# Stepwise replacements in a minibinder against a Pseudidiomarina CsoR family regulator

The target was a CsoR family transcriptional regulator from Pseudidiomarina.

Target sequence: MLMVSLPLELNMKHTVTPHSDILKTNLKQRLARIEGQVRGLQRLIENDTYCDDVLTQIASVQSALNGVAKKLLSQHMQTCVKQRLLAGDDAVLTELDTTIERLLKR

Starting binder, the initial template: QSVVDLILRIIDALFEFALQLSPDNDEAREKFRELYEEYKAILEDENLSREEKIRYFFIFFEELFEILEEADQ

A model of the two together, with the target as the first chain:
């Protein structure tokens, strides 16, 4: 019997979150653009670009990452959070509170 | 009881997150505030059941993120 995988499930904080193929493609495209922006930052540093211009680009990267986080949070709420709350697993609210706090600039 | 307190904290945090995502969009920020005040009052109503508060929590989330999606250009 292969149910000895229970210890692995207990060691995992969360199961995988299946995304639709459309959502996966969108998120990967956004992350690919962000990767390019970060490589662009490396070139700006190499070229001694005026620091204010580099900092502006850093702010743009941060905004793009927040966009990815927004979409992931929406998916998490509509799948894992909803399912666990409907099943009476209220610990997901403590997890969610912690996650959102990590996303905030506080 | 603790579920309600956690939901109220999460509502506050989601509102702050929405403001952080839309720092220069006054129209969106006003819509976030109106939604937040409405649902904060609903969720503070002691006459609502736990299940009703959970349902309003998800409605708040969906409406907040609709505003966020509309604000993204």
């Amino acid at each position: 019997m292969l149910m000895v995988s229970l210890p692995l499930e207990l060691n995992m904080k969360h199961t995988v979150t299946p995304h639709s193929d459309i959502l996966k493609t969108n998120l990967k495209q956004r992350l690919a653009r962000i990767e390019g922006q970060v490589r662009g930052l490396q070139r700006l540093i190499e070229n001694d670009t005026y620091c204010d211009d580099v900092l502006t680009q850093i702010a743009s990267v941060q905004s793009a990452l927040n966009g990815v986080a927004k979409k992931l949070l929406s998916q998490h709420m509509q799948t894992c959070v909803k399912q666990r709350l409907l099943a009476g697993d209220d610990a997901v609210l403590t997890e969610l509170d912690t996650t959102i706090e990590r996303l905030l600039k506080r | 009881q603790s579920v309600v307190d956690l939901i109220l904290r999460i509502i506050d945090a989601l509102f702050e997150f929405a403001l952080q995502l839309s720092p220069d969009n006054d129209e969106a920020r006003e819509k976030f505030r109106e939604l937040y005040e409405e649902y904060k009052a609903i969720l503070e109503d002691e006459n609502l059941s736990r299940e009703e508060k959970i349902r309003y929590f998800f409605i708040f989330f969906e409406e907040l993120f609709e505003i966020l999606e509309e604000a993204d250009q």

Every structure and binding outcome described here was predicted by computation, and none was measured.

## Step 1. L6A and L68M

With L6A and L68M engineered into the binder, the target was predicted to find it a looser partner. Position 6, in binder helix 1, still touched target L93, and position 68, in helix 3, still touched target K70. Alanine buries less surface and methionine is more flexible than leucine, but the unchanged contacts implicated neither. The template was kept.

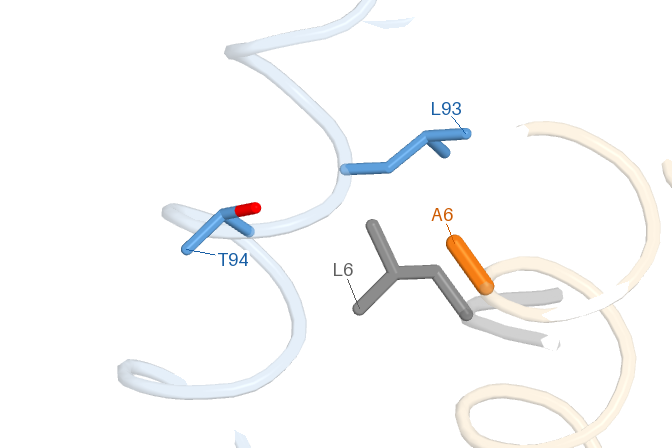
L6A near target L93 and T94, with the old side chain gray, the new one orange and target residues blue. Only one of the repeated predictions is pictured each time, with dashes for its possible hydrogen bonds; the text counts only contacts that most of the models share.

## Step 2. I7Y, I10V and A13L

The computed binding call for I7Y, I10V and A13L was a loss. Along helix 1, Y7 added target L85 to its contact with L93, V10 gave up target D97, and L13 reached beyond target I100 to D97 and E101. Binder V3 lost target L93. The added contacts did not account for the decline, and the template stood.

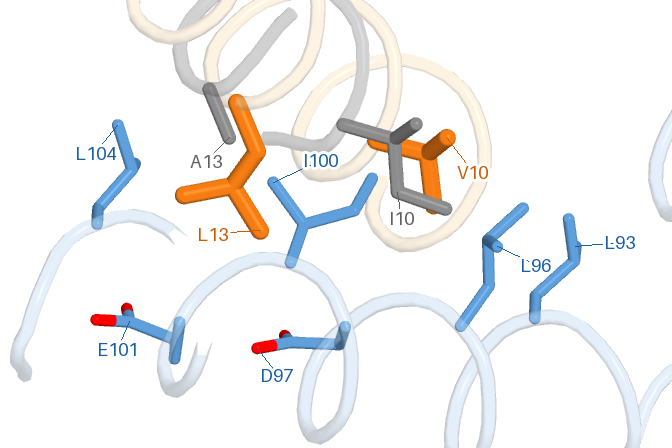
A13L and I10V beside target L93, L96, D97, I100, E101 and L104.

## Step 3. R50H and L68Y

When R50H and L68Y were present, the binder's modelled hold loosened greatly. R50, in helix 3, had formed a salt bridge with target D90, whereas the shorter, mostly neutral histidine found no stable partner. Y68 still lay against target K70. The missing charge pair was a plausible cause, although the tyrosine could have contributed. Both replacements were discarded.

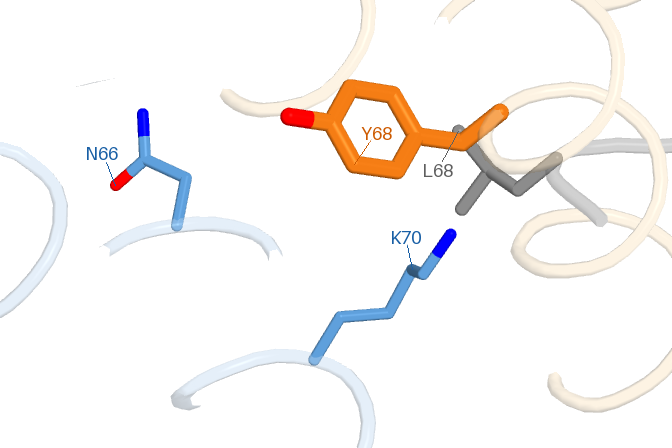
L68Y with target N66 and K70.

## Step 4. V3W and R50Y

V3W and R50Y were assessed, and the predicted verdict was a large loss. V3, near the start of helix 1, had rested on target D90 and L93, but the bulky tryptophan made no lasting contact. Y50 hydrogen-bonded to target D90, possibly a poor substitute for arginine's charge. The template was unchanged.

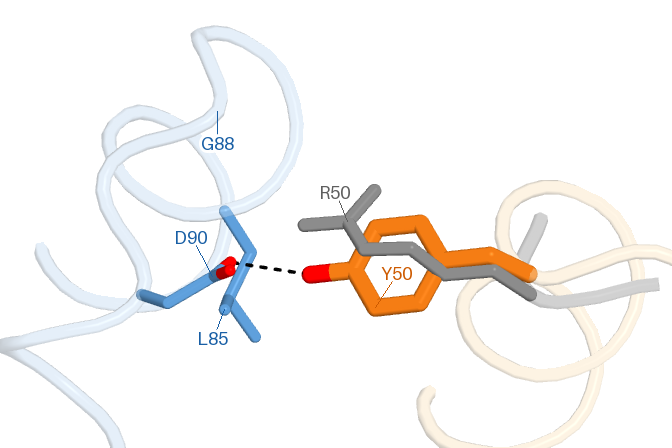
R50Y with target L85, G88 and D90.

## Step 5. Q20N and F58Y

Introducing Q20N and F58Y was expected to make the binder a looser partner. Q20, in helix 1, had hydrogen-bonded to the backbone of target L103 and K105, while the shorter asparagine only grazed L104. In helix 3, Y58 kept target M77 and K82 but lost V81 and L85, perhaps because its hydroxyl suited that nonpolar patch poorly. New contacts from binder L6 and F57 evidently did not compensate, and the template stayed.

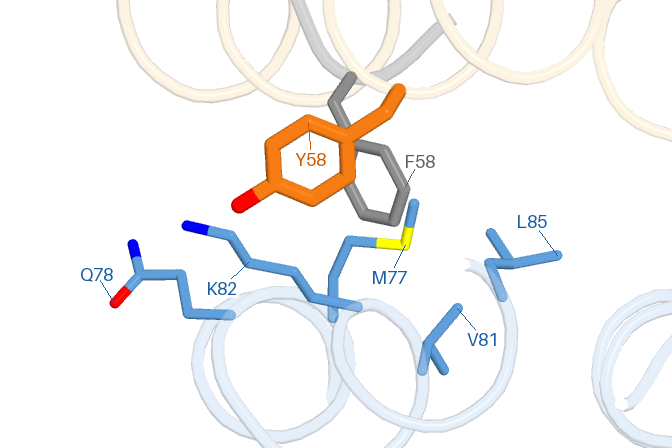
F58Y among target M77, Q78, V81, K82 and L85.

## Step 6. R9A and E16M

For R9A and E16M, the predicted call was essentially no change. In helix 1, binder R9 had paired with target D97 and binder E16 with target R106. Both salt bridges disappeared, although M16 still packed against target L104. These charge pairs may have been worth little, or methionine's packing may have offset their removal. The replacements were not adopted.

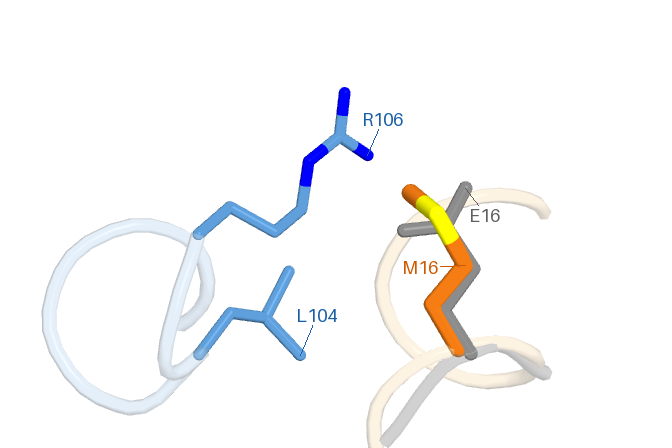
E16M with target L104 and R106.

## Step 7. I10V and A13L

With I10V and A13L in place, the binder's hold was predicted to tighten. V10 retained target L93 and L96 but not D97, while L13 spanned target D97, I100 and E101, probably covering surface that alanine had left open. Binder Q20 gained target L104, F57 gained target L93, and R50 hydrogen-bonded to the target L85 backbone, although V3 lost target L93.

This design became the template. It differed from step 2 only in lacking I7Y, which marked that tyrosine as unfavorable in this background.

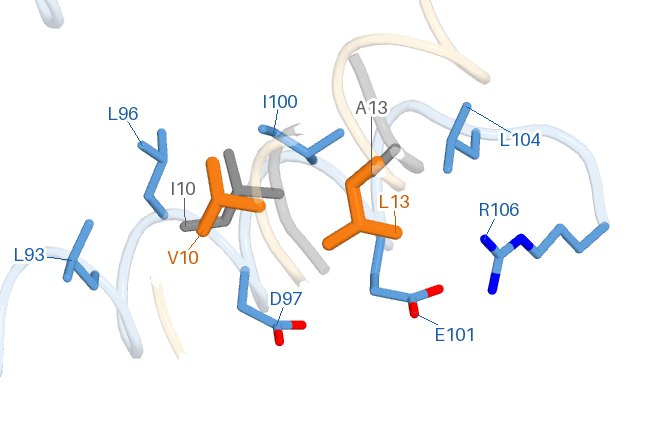
I10V and A13L beside target L93, L96, D97, I100, E101, L104 and R106.

## Step 8. E16A and F58Y

Modelling of E16A and F58Y returned a verdict of large loss. A16 kept target L104 but could not pair with R106. Y58 hydrogen-bonded to the target K82 backbone while losing M77 and V81, and binder I54 came away from target L85. As in step 5, tyrosine accompanied reduced nonpolar packing, although its effect was not isolated. The step 7 template remained.

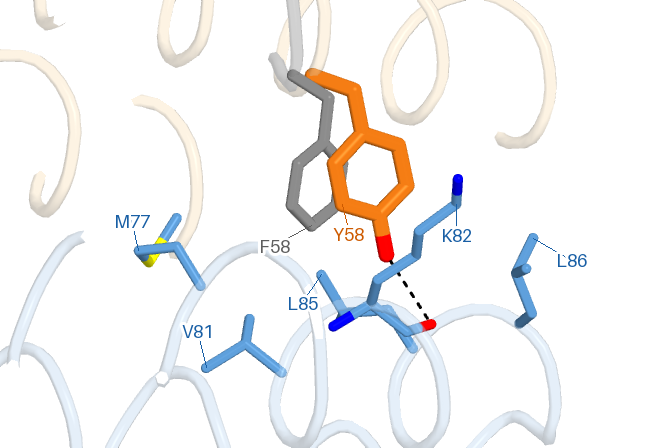
F58Y among target M77, V81, K82, L85 and L86.

## Step 9. F57H and L68H

Given F57H and L68H, the target was predicted to find the binder a far looser partner. No reliable bound arrangement emerged, so the new contacts were unknown. In the template's helix 3, F57 had covered target M77, L85 and L93, and L68 had touched target K70. Polar histidine plausibly suited such packing poorly. Neither replacement was kept.

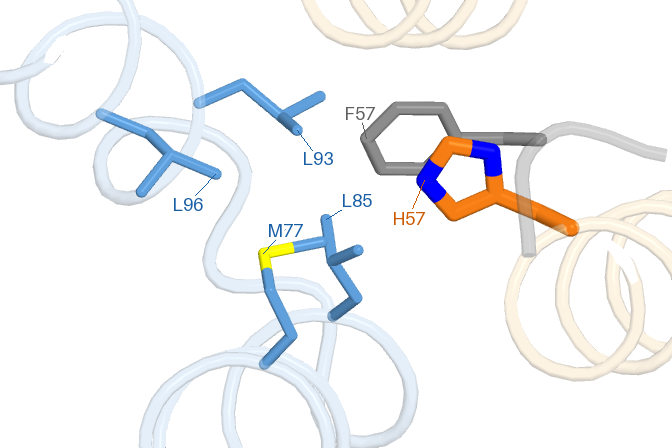
The F57H site with target M77, L85, L93 and L96.

## Step 10. E16F and I54M

The computed call for E16F and I54M was a large loss. F16 still met target L104, without the salt bridge to R106, and M54, in helix 3, still met target L85. Binder R50 lost its hydrogen bond to the target L85 backbone, and F58 lost target V81. Since step 6 had tolerated removal of the same salt bridge, disturbed helix 3 packing was a possible explanation. The template stood.

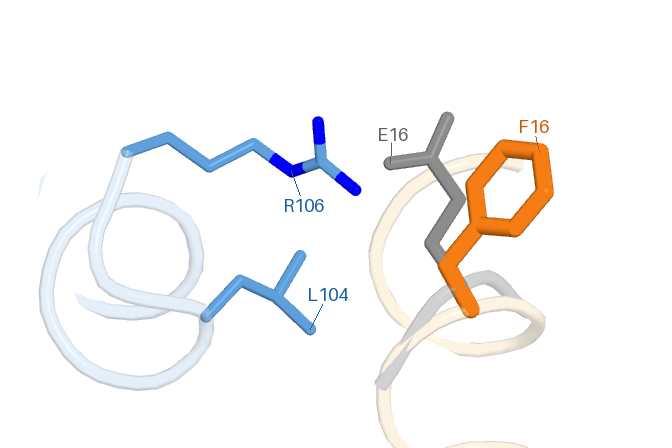
E16F with target L104 and R106.

## Step 11. L13W, R50L and F58H

Once L13W, R50L and F58H were present, the predicted hold loosened sharply. The complex could not be modelled with confidence. Tryptophan may have been too large for the site at target I100, leucine could not pair with target D90, and histidine brought polarity to the patch around target V81 and L85. Their effects could not be separated, and all were dropped.

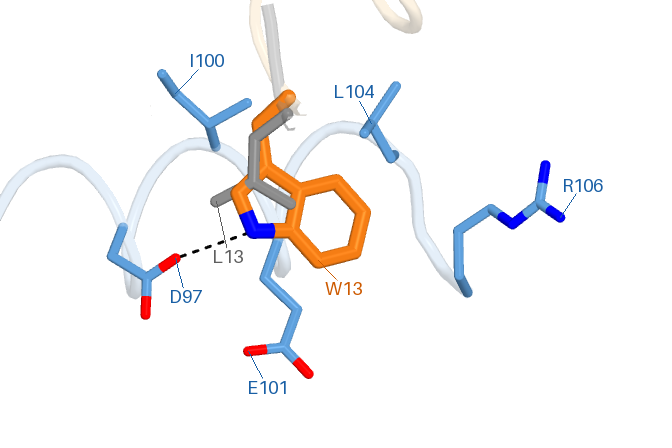
The L13W site with target D97, I100, E101, L104 and R106.

## Step 12. R9K and R50Q

R9K and R50Q were evaluated, with a predicted verdict of loss. R9 had bridged target D97 and E101, whereas lysine reached only D97. Neutral Q50 lost both the target D90 salt bridge and the L85 backbone bond. Binder Q20 also lost its bond to target L103, and F57 left target L93. Given step 6, position 50 seemed the likelier cause. The template was retained.

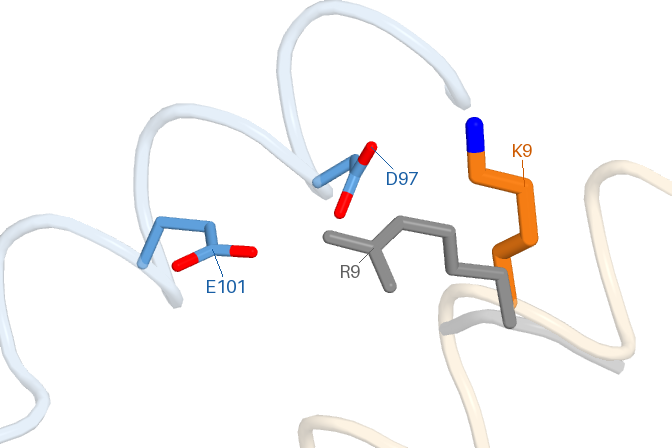
R9K with target D97 and E101.

## Step 13. L21V, E30R and F58I

With L21V, E30R and F58I built in, the target was expected to find the binder a tighter partner. V21, in helix 1, kept target N66 and K70, and binder position 30, in helix 2, had no persistent contact before or after. I58 exchanged target M77 and V81 for L86 while keeping K82 and L85.

Binder V10, L14 and F17 gained target D97, M77 and A69, respectively. Meanwhile F17 lost target L104, F57 lost target M77, and R50 lost its backbone bond. The smaller nonpolar side chains may have let the helices settle differently, but no single replacement could be credited. This design became the template.

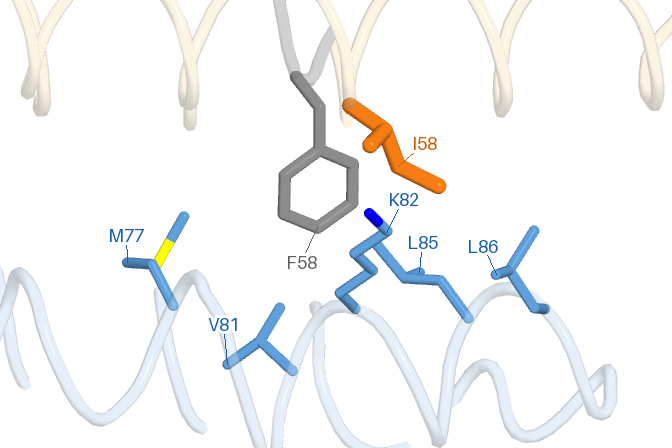
F58I among target M77, V81, K82, L85 and L86.

## Step 14. I7Y, Q20M and D24N

The predicted call for I7Y, Q20M and D24N was little change. Y7 stayed on target L93, M20 kept target L104 without the L103 backbone bond, and loop position 24 remained out of steady contact. Binder F57 regained target M77, while V3, V10 and I58 lost target D90, D97 and L85, respectively. The cost of Y7 thus appeared to depend on context. The step 13 template stayed.

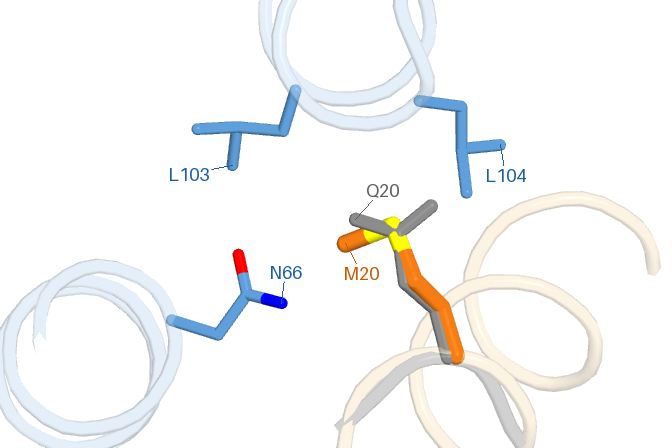
Q20M with target N66, L103 and L104.

## Step 15. I54Q, F61L and E62P

With I54Q, F61L and E62P present, the computed hold loosened greatly. In helix 3, I54 had only brushed target L85, and Q54 hydrogen-bonded to target D90. L61 kept target M77 but lost V81 and K82. P62 abolished a salt bridge with target K82 and may have distorted the helix, since proline lacks a backbone NH. Binder V10, L14 and F57 also lost contacts. The set was rejected.

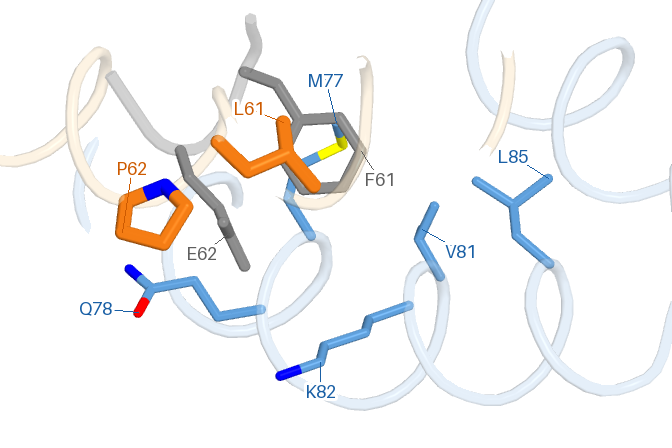
F61L and E62P with target M77, Q78, V81, K82 and L85.

## Step 16. Q20M, E66G and D72E

Q20M, E66G and D72E were modelled, and the verdict was roughly neutral. M20 again retained target L104 without the L103 backbone bond. In helix 3, position 66 had no stable partner either way, while the longer E72 added target R30 and K71 to its salt bridge with K70. Such exposed charge pairs may have contributed little. The template was unchanged.

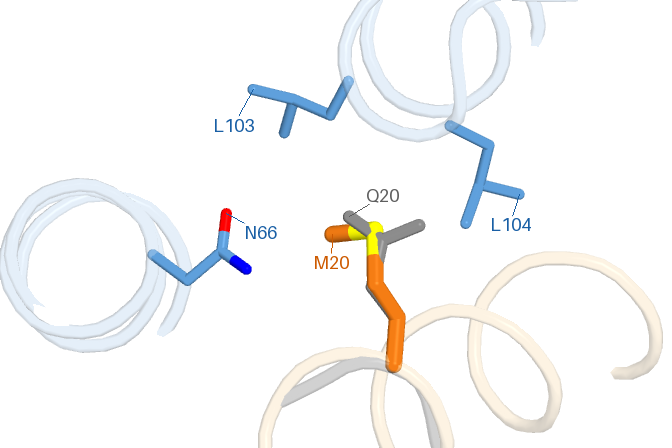
Q20M near target N66, L103 and L104.

## Final design and the target's preferences

The best design came from step 13 and carried I10V, A13L, L21V, E30R and F58I. It was predicted to bind better than the starting binder, with a confidently modelled interface.

Final sequence: QSVVDLILRVIDLLFEFALQVSPDNDEARRKFRELYEEYKAILEDENLSREEKIRYFIIFFEELFEILEEADQ

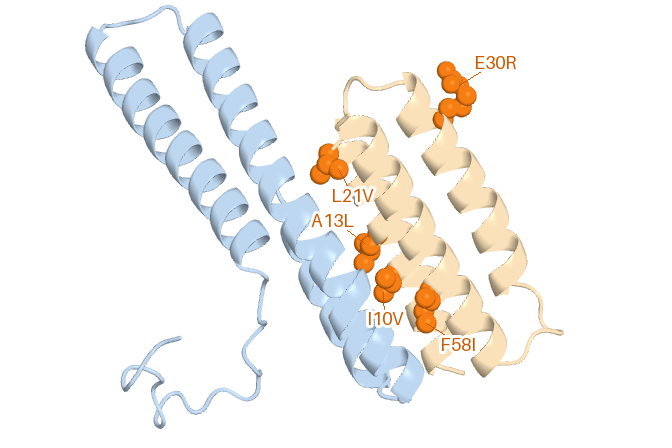
The final complex, with the target pale blue, the binder pale orange and side chains differing from the start as orange spheres.

The predictions favored a largely nonpolar face on binder helices 1 and 3. In helix 1, aliphatic L6, I7, V10, L13 and L14 covered the target surface around L93, L96 and I100, while aromatic F17 and small V21 lay near target K70. In helix 3, F57, I58, F61 and F65 covered target L73, M77, V81, L85 and L86, with L68 on target K70.

At the edges, the favored design paired binder R9 with target D97 and E101, E62 with target K82, and D72 with target K70, although extra salt bridges brought no evident gain. Arginine also seemed preferable at binder position 50: every design replacing it fared worse, even though it made no steady contact in the final model. Position 20 tolerated glutamine or methionine.

The predictions argued against tyrosine or histidine at binder positions 58 and 68, histidine at 57, tryptophan at 3 or 13, and proline at 62. Each was tested alongside other replacements, so these cautions remained inferences.